Antibody Fv designs against a Bacillales XRE family transcriptional regulator

An arginine stood out in the site on this target, an XRE family transcriptional regulator from Bacillales, lying on a helix beside acidic and hydrophobic side chains. The binder was an antibody Fv, numbered sequentially along each chain. All structures and outcomes here were computed, and none was measured at the bench.

Target sequence: MPINGYPKFKSYLVEFGIRQEEVAEILGMSREKLNTILNGRRNADFSMSEIIVLADRFKWSPEDVDRIFFTQNVANMQR

Starting Fv: VH: EVQLVESGGGLVQPGGSLRLSCAASGFDISDYGISWVRQAPGKGLEWVASISLDEGRTDYADSVKGRFTISADTSKNTAYLQMNSLRAEDTAVYYCARLGWFLYVLKLWGQGTLVTVSS VL: DIQMTQSPSSLSASVGDRVTITCRASQDIRIYLAWYQQKPGKAPKLLIYSYNILQSGVPSRFSGSGSGTDFTLTISSLQPEDFATYYCQQGYSSSLTFGQGTKVEIK

Co-folded model of the target and the binder:
């Protein structure tokens, strides 16, 4: 279970001016379900197919995908 | 209008203290981070500290750890840099800049405020 | 901390020259490198982020290349307004670091 959900995805959305409602529409899910996933509640996660859809839609590099979904501890990589 | 305005710079003796302010307008600092970057006369840029309210984090350069404290007041949309135990090598123009939390880049900068640490 | 080393520290060039500045990171920073331009008495200005993406309003004569530890800023045809100091900055870690700067001067 990710700590604090997907903080880097939330940061991406703010930094690039993308509304959470738009992400929910892309994935065909409710805004409530998306918010649960983004905040790491109830062990909710994105499926691999959802990640692929998002990566294609937003034209993420492999490094962006890694930063968003797989490097999810605190934003500081120095510990 | 989207902008950052620094204030609080001045002349201070070694060992003294000073608090810098970074007032933001046109955006909410709780949606971004704020970084302080300094530049000594004739020298390059040195990152000093960052605060990320959404991530609940502060980060400091080794050169200022234990002496400087970054904070923010969201009700005033303002970040602060409390500088204690000032040294001559802290003399610089201090910029605040808006920090994007995904890329860690500084897209919006203030005009800077001069801090001079001298006897 | 991630050390950023720029080369050269300064250079002299003429209008129309192709200018190349390099930046080396002490560890792999993937793609997370930014370039800034600073003119005397002014705050720095973001030119490039994610190693090769131009910030809005930046002329296309600026370009970035590289990845991992070795990065390059190129100005394809130097203009009078490009005489400035250039800094790289890693955004891999929340503890930001800048290169020491490269001053581009009129020859």
């Amino acid at each position: 279970m990710p700590i604090n959900g997907y903080p880097k995805f939330k940061s991406y959305l703010v930094e690039f001016g993308i509304r959470q409602e738009e992400v929910a529409e892309i994935l065909g899910m409710s805004r409530e379900k998306l918010n649960t996933i983004l905040n790491g509640r109830r062990n909710a996660d994105f499926s691999m197919s959802e990640i692929i859809v998002l990566a294609d839609r937003f034209k993420w590099s492999p490094e962006d995908v890694d930063r968003i979904f797989f490097t999810q501890n605190v934003a500081n990589m120095q510990r | 209008e989207v902008q950052l305005v620094e204030s609080g710079g001045g002349l201070v003796q070694p060992g003294g203290s000073l608090r810098l302010s970074c007032a933001a307008s046109g955006f909410d600092i709780s949606d971004y981070g704020i970084s302080w970057v300094r530049q000594a006369p004739g020298k390059g840029l040195e990152w000093v500290a960052s605060i990320s309210l959404d991530e609940g984090r502060t980060d400091y350069a080794d050169s200022v750890k234990g002496r400087f404290t970054i904070s923010a007041d969201t009700s005033k949309n303002t970040a602060y840099l409390q500088m204690n135990s000032l040294r001559a090598e802290d003399t610089a123009v201090y910029y605040c800049a808006r920090l994007g939390w995904f890329l860690y880049v500084l897209k919006l900068w203030g005009q800077g405020t001069l801090v001079t640490v001298s006897s | 901390d991630i050390q950023m080393t720029q080369s050269p520290s300064s250079l002299s060039a003429s209008v129309g020259d192709r200018v190349t500045i390099t930046c080396r990171a002490s560890q792999d920073i993937r793609i997370y490198l930014a370039w800034y331009q600073q003119k005397p008495g002014k705050a720095p200005k973001l030119l490039i982020y994610s190693y090769n993406i131009l910030q809005s309003g930046v002329p296309s004569r600026f370009s970035g290349s590289g990845s991992g530890t070795d990065f390059t800023l190129t100005i394809s045809s130097l203009q009078p307004e490009d005489f400035a100091t250039y800094y790289c900055q890693q955004g891999y870690s929340s503890s930001l670091t800048f290169g020491q700067g490269t001053k581009v001067e009129i020859k």

In the starting model, that arginine, target R67, hydrogen-bonded to the backbones of light-chain G91 and Y92 and heavy-chain F102. The heavy-chain CDR-H3 loop lay along the target helix carrying K8, S11, Y12 and E15, while light-chain CDR-L1 faced target E63, D64 and D66. Each mutant was made from, and compared with, the best design at the time, called the parent.

Heavy-chain G100P + light-chain G91L was a loser for predicted binding. G100, in CDR-H3, had only grazed target E15, while G91, in CDR-L3, had bonded to target R67 through its backbone. The mutant could not be placed reliably on the target. Glycine allows tight turns and close approaches that proline and leucine may have prevented, though either change could have been responsible. The starting design remained the parent.

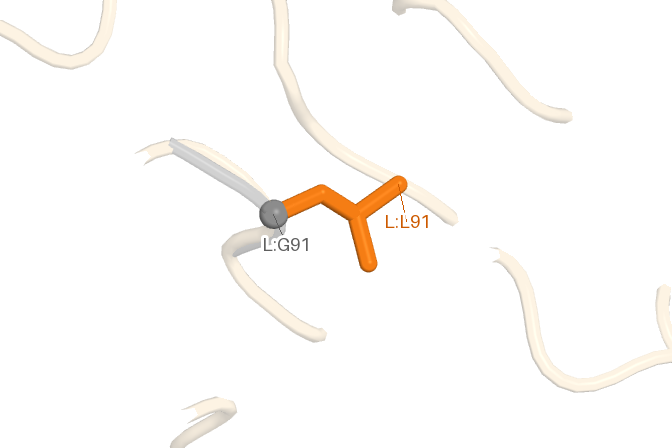
Light-chain G91L, with no target residue near enough to draw; close-ups show old side chains in gray, new ones in orange and target residues in blue. Only one of the repeated predictions is pictured each time, with dashes for its possible hydrogen bonds; only those that persist from model to model count as bonds in the text.

The heavy-chain W101I + V105L mutant showed improved predicted binding. In CDR-H3, W101 had made backbone hydrogen bonds to target K8 and E15. I101 kept these, added one to S11 and packed against P7 and S11, whereas L105 had no lasting contact. Heavy-chain E55 also gained a salt bridge to target K8, although heavy-chain F102 and L103 lost some contacts. The compact isoleucine may have fitted the helix better than tryptophan, but its effect was not isolated. Both changes were carried forward.

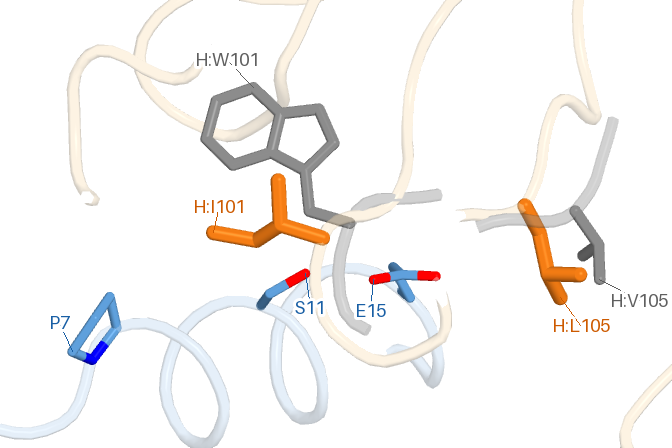
Heavy-chain W101I + V105L with target P7, S11 and E15.

Light-chain Y32E + Y92K against the parent gave a large advantage to the parent in predicted binding. Y32, in CDR-L1, had packed against target E63 and R67 and hydrogen-bonded to the E63 backbone; Y92, in CDR-L3, had just brushed R67. No dependable model of the complex emerged. Besides removing aromatic surface, the changes would have put glutamate near target E63 and lysine near target R67, so repulsion was a plausible cause. Neither was kept.

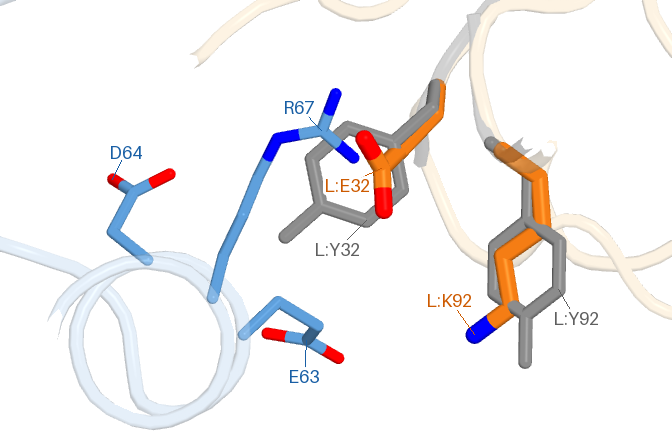
Light-chain Y32E + Y92K with target E63, D64 and R67.

The likely effect of heavy-chain D54E + G56Q was stronger predicted binding. In CDR-H2, D54 had formed a salt bridge with target K10. E54 preserved it and also packed against target P7, probably helped by its extra methylene group. Q56 made a glancing contact with target N4, where glycine had had no steady partner. Longer reach with the same charge offered a reasonable explanation, though the credit belonged to the pair. This mutant became the parent.

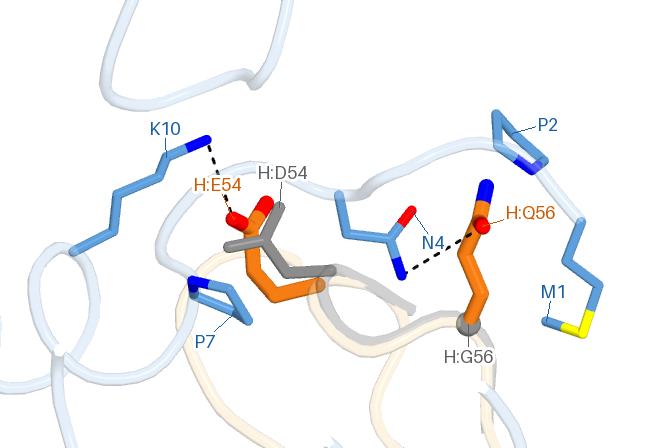
Heavy-chain D54E + G56Q with target residues including N4, P7 and K10.

With heavy-chain Y32M + E55N, the computed outcome for binding was a steep decline. M32, in CDR-H1, packed against target V14 and E15 as the tyrosine had. N55 still lay against target P7 but, being uncharged, gave up the salt bridge to K8. Backbone bonds from heavy-chain I101 to target E15 and from F102 to target S11 also disappeared, as did the salt bridge from light-chain R30 to target D66. The missing charge at heavy-chain 55 was the more obvious suspect, and the parent stayed.

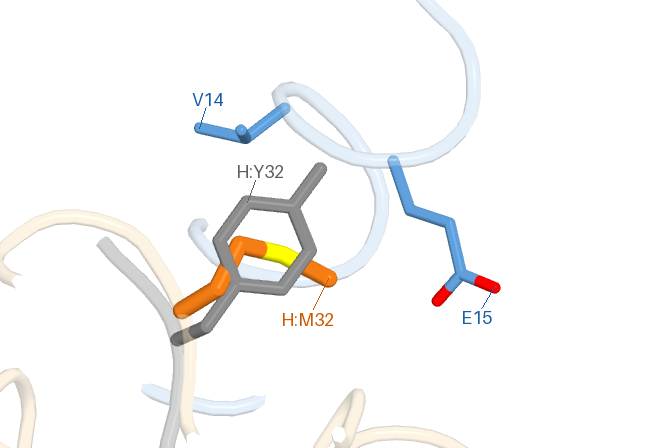
Heavy-chain Y32M with target V14 and E15.

The predictions made heavy-chain E55Y + light-chain S95N a loser for binding by a wide margin. Y55 retained the packing on target P7 but could not replace the salt bridge to K8, and heavy-chain I101 and F102 both lost their backbone bonds to target E15. N95, in CDR-L3, only skimmed target R79, where serine had made no steady contact. This again suggested that target K8 needed an acidic partner. The mutant was dropped.

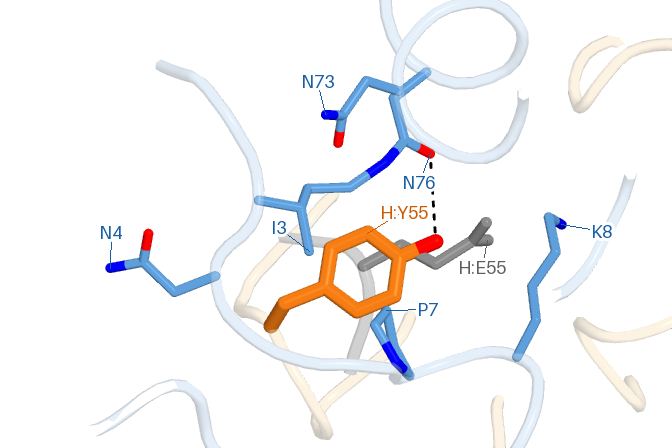
Heavy-chain E55Y with target residues including I3, P7 and K8.

The heavy-chain I101Y + light-chain Y32F mutant showed reduced predicted binding. Y101 packed against target P7 and S11 and kept its backbone bonds to K8 and S11, but both it and heavy-chain F102 lost those to E15. Light-chain F32 still packed against target E63 and R67 but lacked the hydroxyl that had bonded to the E63 backbone. Some extra packing elsewhere apparently did not repay the lost hydrogen bonds, and the parent was retained.

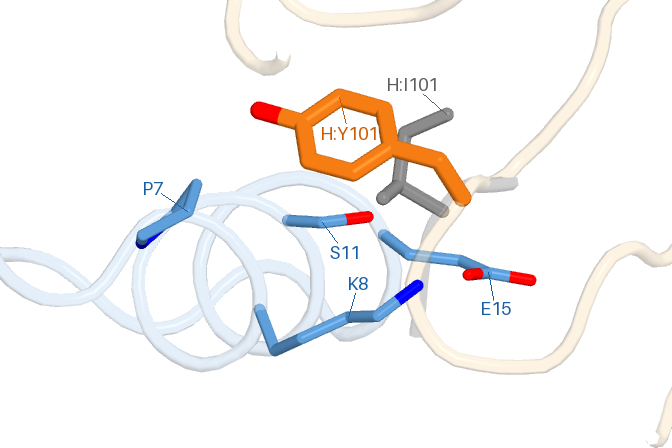
Heavy-chain I101Y with target P7, K8, S11 and E15.

Comparing heavy-chain Q56H + Y104I with the parent gave the parent a large predicted advantage in binding. Q56 had hardly touched target N4, but Y104, in CDR-H3, had hydrogen-bonded to target K8, which an isoleucine side chain cannot do. The mutant's position on the target was uncertain, so blaming the loss of the tyrosine was only an inference from the old contacts. Both changes were discarded.

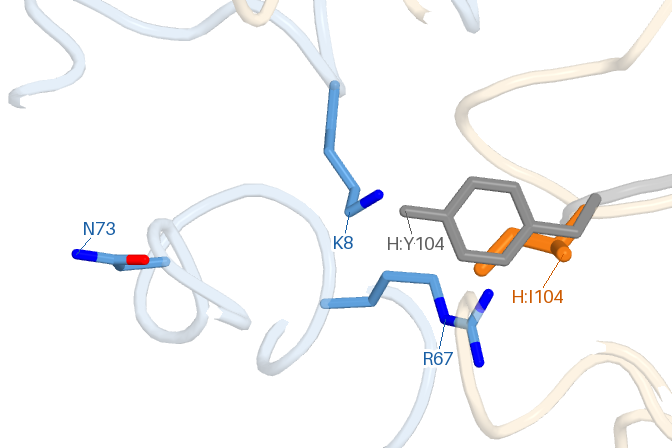
Heavy-chain Y104I with target K8, R67 and N73.

Binding was expected to get stronger with light-chain I31F + S95N. I31, in CDR-L1, had packed against target E63, whereas F31 only brushed D64, and neither residue at 95 had a steady contact. These local contacts did not explain the gain. The Fv shifted, however, so that heavy-chain I101 packed against target P7, F102 packed against target R67 and L103 regained a backbone bond to target E15. Heavy-chain D31 and Y32 left target V14, and F102 lost its bond to target S11. The benefit may have come from reseating CDR-H3. This mutant became the parent.

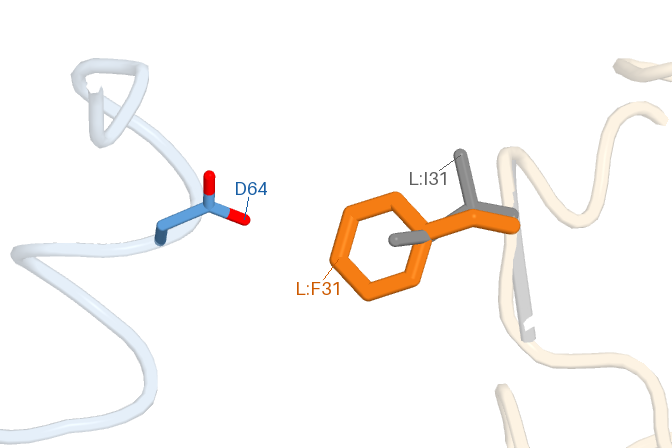
Light-chain I31F with target D64.

For heavy-chain L103S + light-chain L96T, the predicted result was a sharp decline in binding. L103 had packed against target E15 and F16 and bonded to E15 through its backbone; the small, polar S103 scarcely reached E15. Light-chain 96 had no stable contact before or after. The Fv moved, with heavy-chain E54 trading target K10 for K8 and E55 pairing with target R67. These new salt bridges apparently could not make up for losing a hydrophobic anchor and the earlier arrangement. The parent stayed.

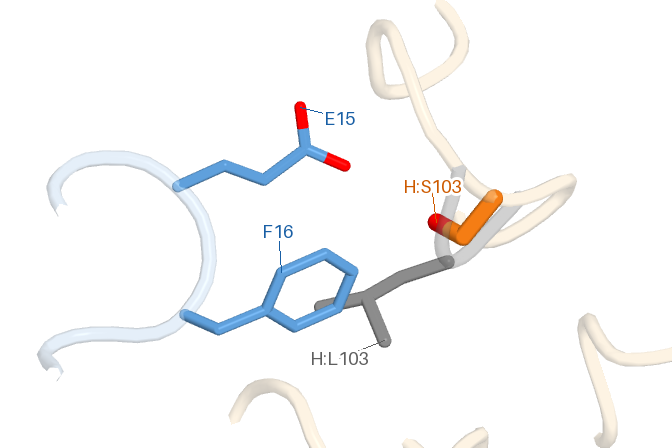
Heavy-chain L103S with target E15 and F16.

Heavy-chain E55Y + L103S came out a heavy loser for modelled binding. Y55 left target P7 and K8 to pack against and hydrogen-bond with R67, while S103 only grazed target E15 and F16. The Fv shifted again, and heavy-chain E54 once more swapped target K10 for K8. Seeing this in both L103S mutants suggested that the leucine helped hold the Fv in register. Neither change was kept.

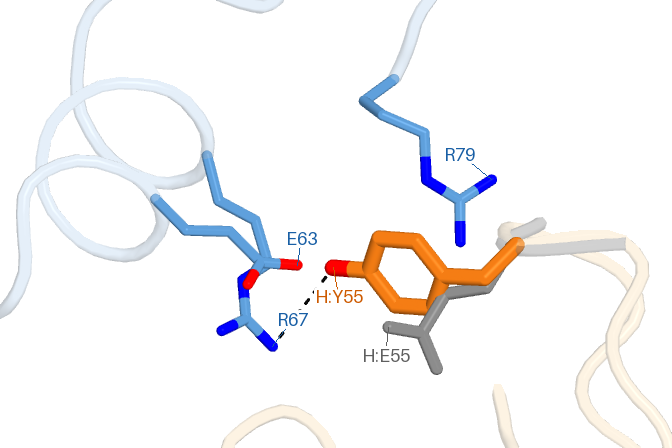
Heavy-chain E55Y with target E63, R67 and R79.

The heavy-chain E55Y + G100R mutant showed greatly reduced predicted binding, and no trustworthy placement was found. It removed the charge that had paired with target K8 and put a long side chain where glycine had lightly touched target S11 and E15. Arginine might in principle have paired with E15, but it may have lacked room. The parent was unchanged.

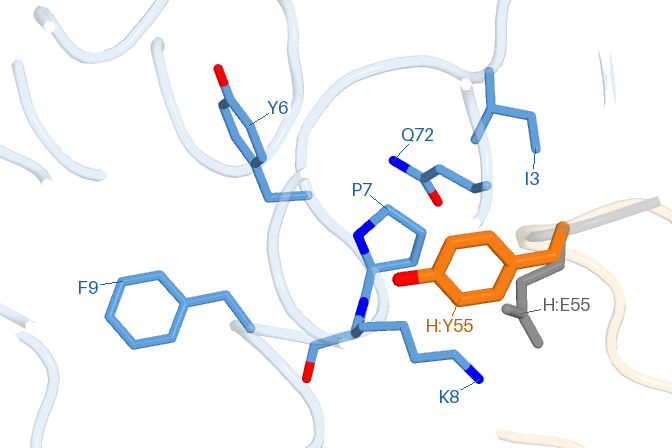
Heavy-chain E55Y with target residues including Y6, P7 and K8.

Heavy-chain S52N + E55Y against the parent left the parent far ahead in computed binding. S52, in CDR-H2, had had no steady target contact, while E55 had engaged target P7 and K8. The mutant gave no reliable complex and was set aside. E55Y had fared badly with every accompanying change, which pointed to the lost glutamate without isolating it.

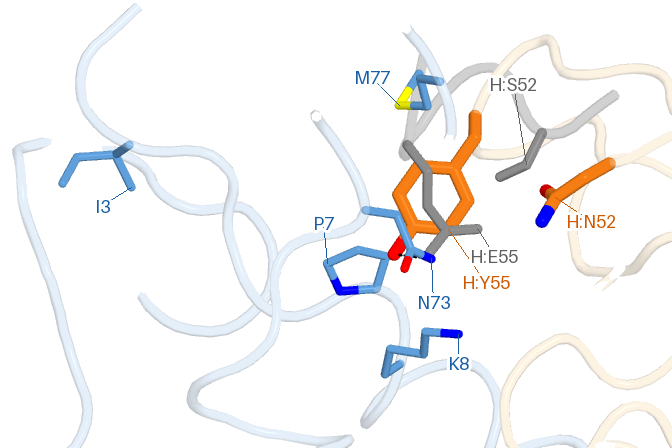
Heavy-chain S52N + E55Y with target residues including I3, P7 and K8.

The expected effect of heavy-chain G100R + light-chain Y49L was much weaker binding. G100 had brushed target S11 and E15, and the framework residue Y49 had brushed target E15 and F16. The mutant had no convincing position on the target, and such light contacts hardly explained that. Crowding or distortion of CDR-H3 would fit both the proline and arginine results at heavy-chain 100. The parent was retained.

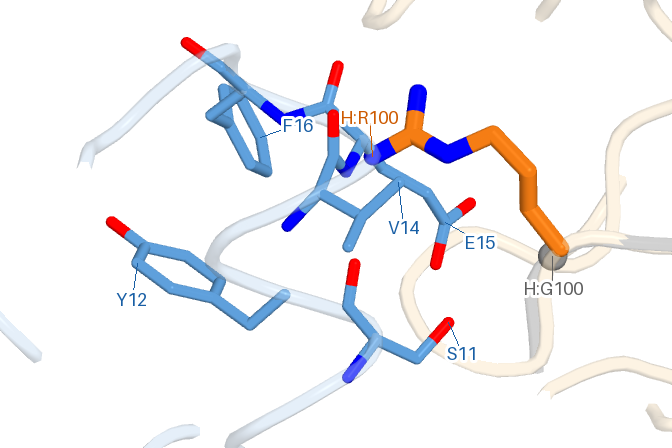
Heavy-chain G100R with target residues including S11, E15 and F16.

Making heavy-chain F102E + L103G brought a large decline in predicted binding. F102 had packed among target S11, Y12, F16, R67 and I68, with backbone bonds to E15 and R67, and L103 had covered target E15 and F16. The mutant could not be docked with any certainty. Putting a charge into this largely hydrophobic patch while removing the neighbouring side chain probably dismantled the centre of the interface. It was not carried forward.

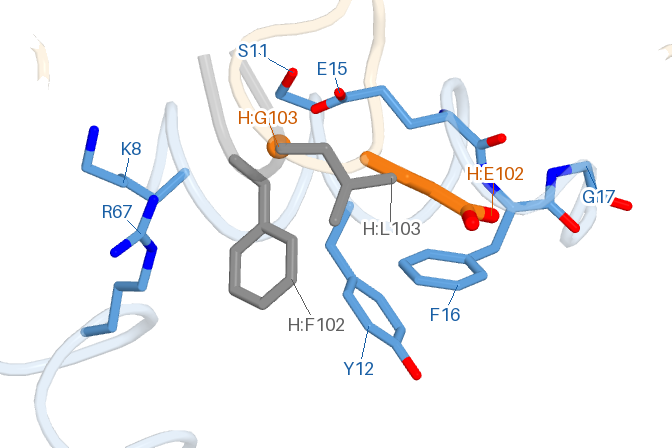
Heavy-chain F102E + L103G with target residues including Y12, E15, F16 and R67.

The best design overall carried heavy-chain D54E + G56Q + W101I + V105L and light-chain I31F + S95N. Its predicted binding was far better than the starting design's, and its interface was modelled with confidence.

Final Fv: VH: EVQLVESGGGLVQPGGSLRLSCAASGFDISDYGISWVRQAPGKGLEWVASISLEEQRTDYADSVKGRFTISADTSKNTAYLQMNSLRAEDTAVYYCARLGIFLYLLKLWGQGTLVTVSS VL: DIQMTQSPSSLSASVGDRVTITCRASQDIRFYLAWYQQKPGKAPKLLIYSYNILQSGVPSRFSGSGSGTDFTLTISSLQPEDFATYYCQQGYSSNLTFGQGTKVEIK

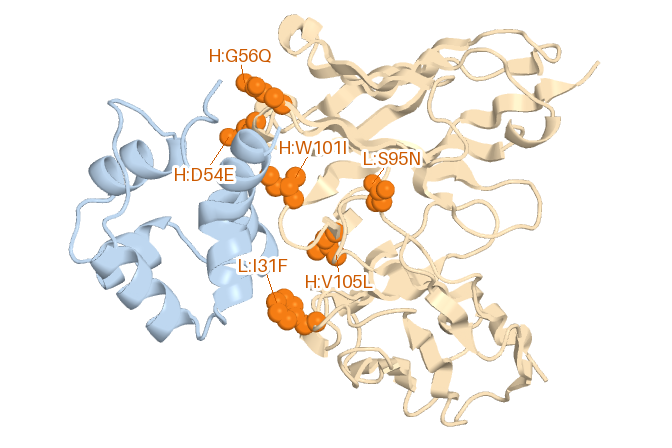
The final complex, with the target in pale blue, the Fv in pale orange and side chains that differ from the start as orange spheres.

The predictions favored a hydrophobic CDR-H3 tip whose backbone bonded to target K8, S11, E15 and R67. That meant a compact branched residue at heavy-chain 101 against target P7 and S11, an aromatic at 102 among target Y12, F16, R67 and I68, and leucine at 103 over target E15 and F16. The target's lysines were best met by glutamates at heavy-chain 54 (for K10) and 55 (for K8), with heavy-chain Y104 also bonding to K8. On the light chain, the favored arrangement had Y32, G91 and Y92 around target R67, and R30 pairing with target E63 and D64. Although all changes were tried in pairs, the predictions argued against removing the charge at heavy-chain 55, replacing glycine at heavy-chain 100 or light-chain 91, placing small or polar residues at heavy-chain 102 and 103, and giving up the tyrosines that hydrogen-bonded to the target.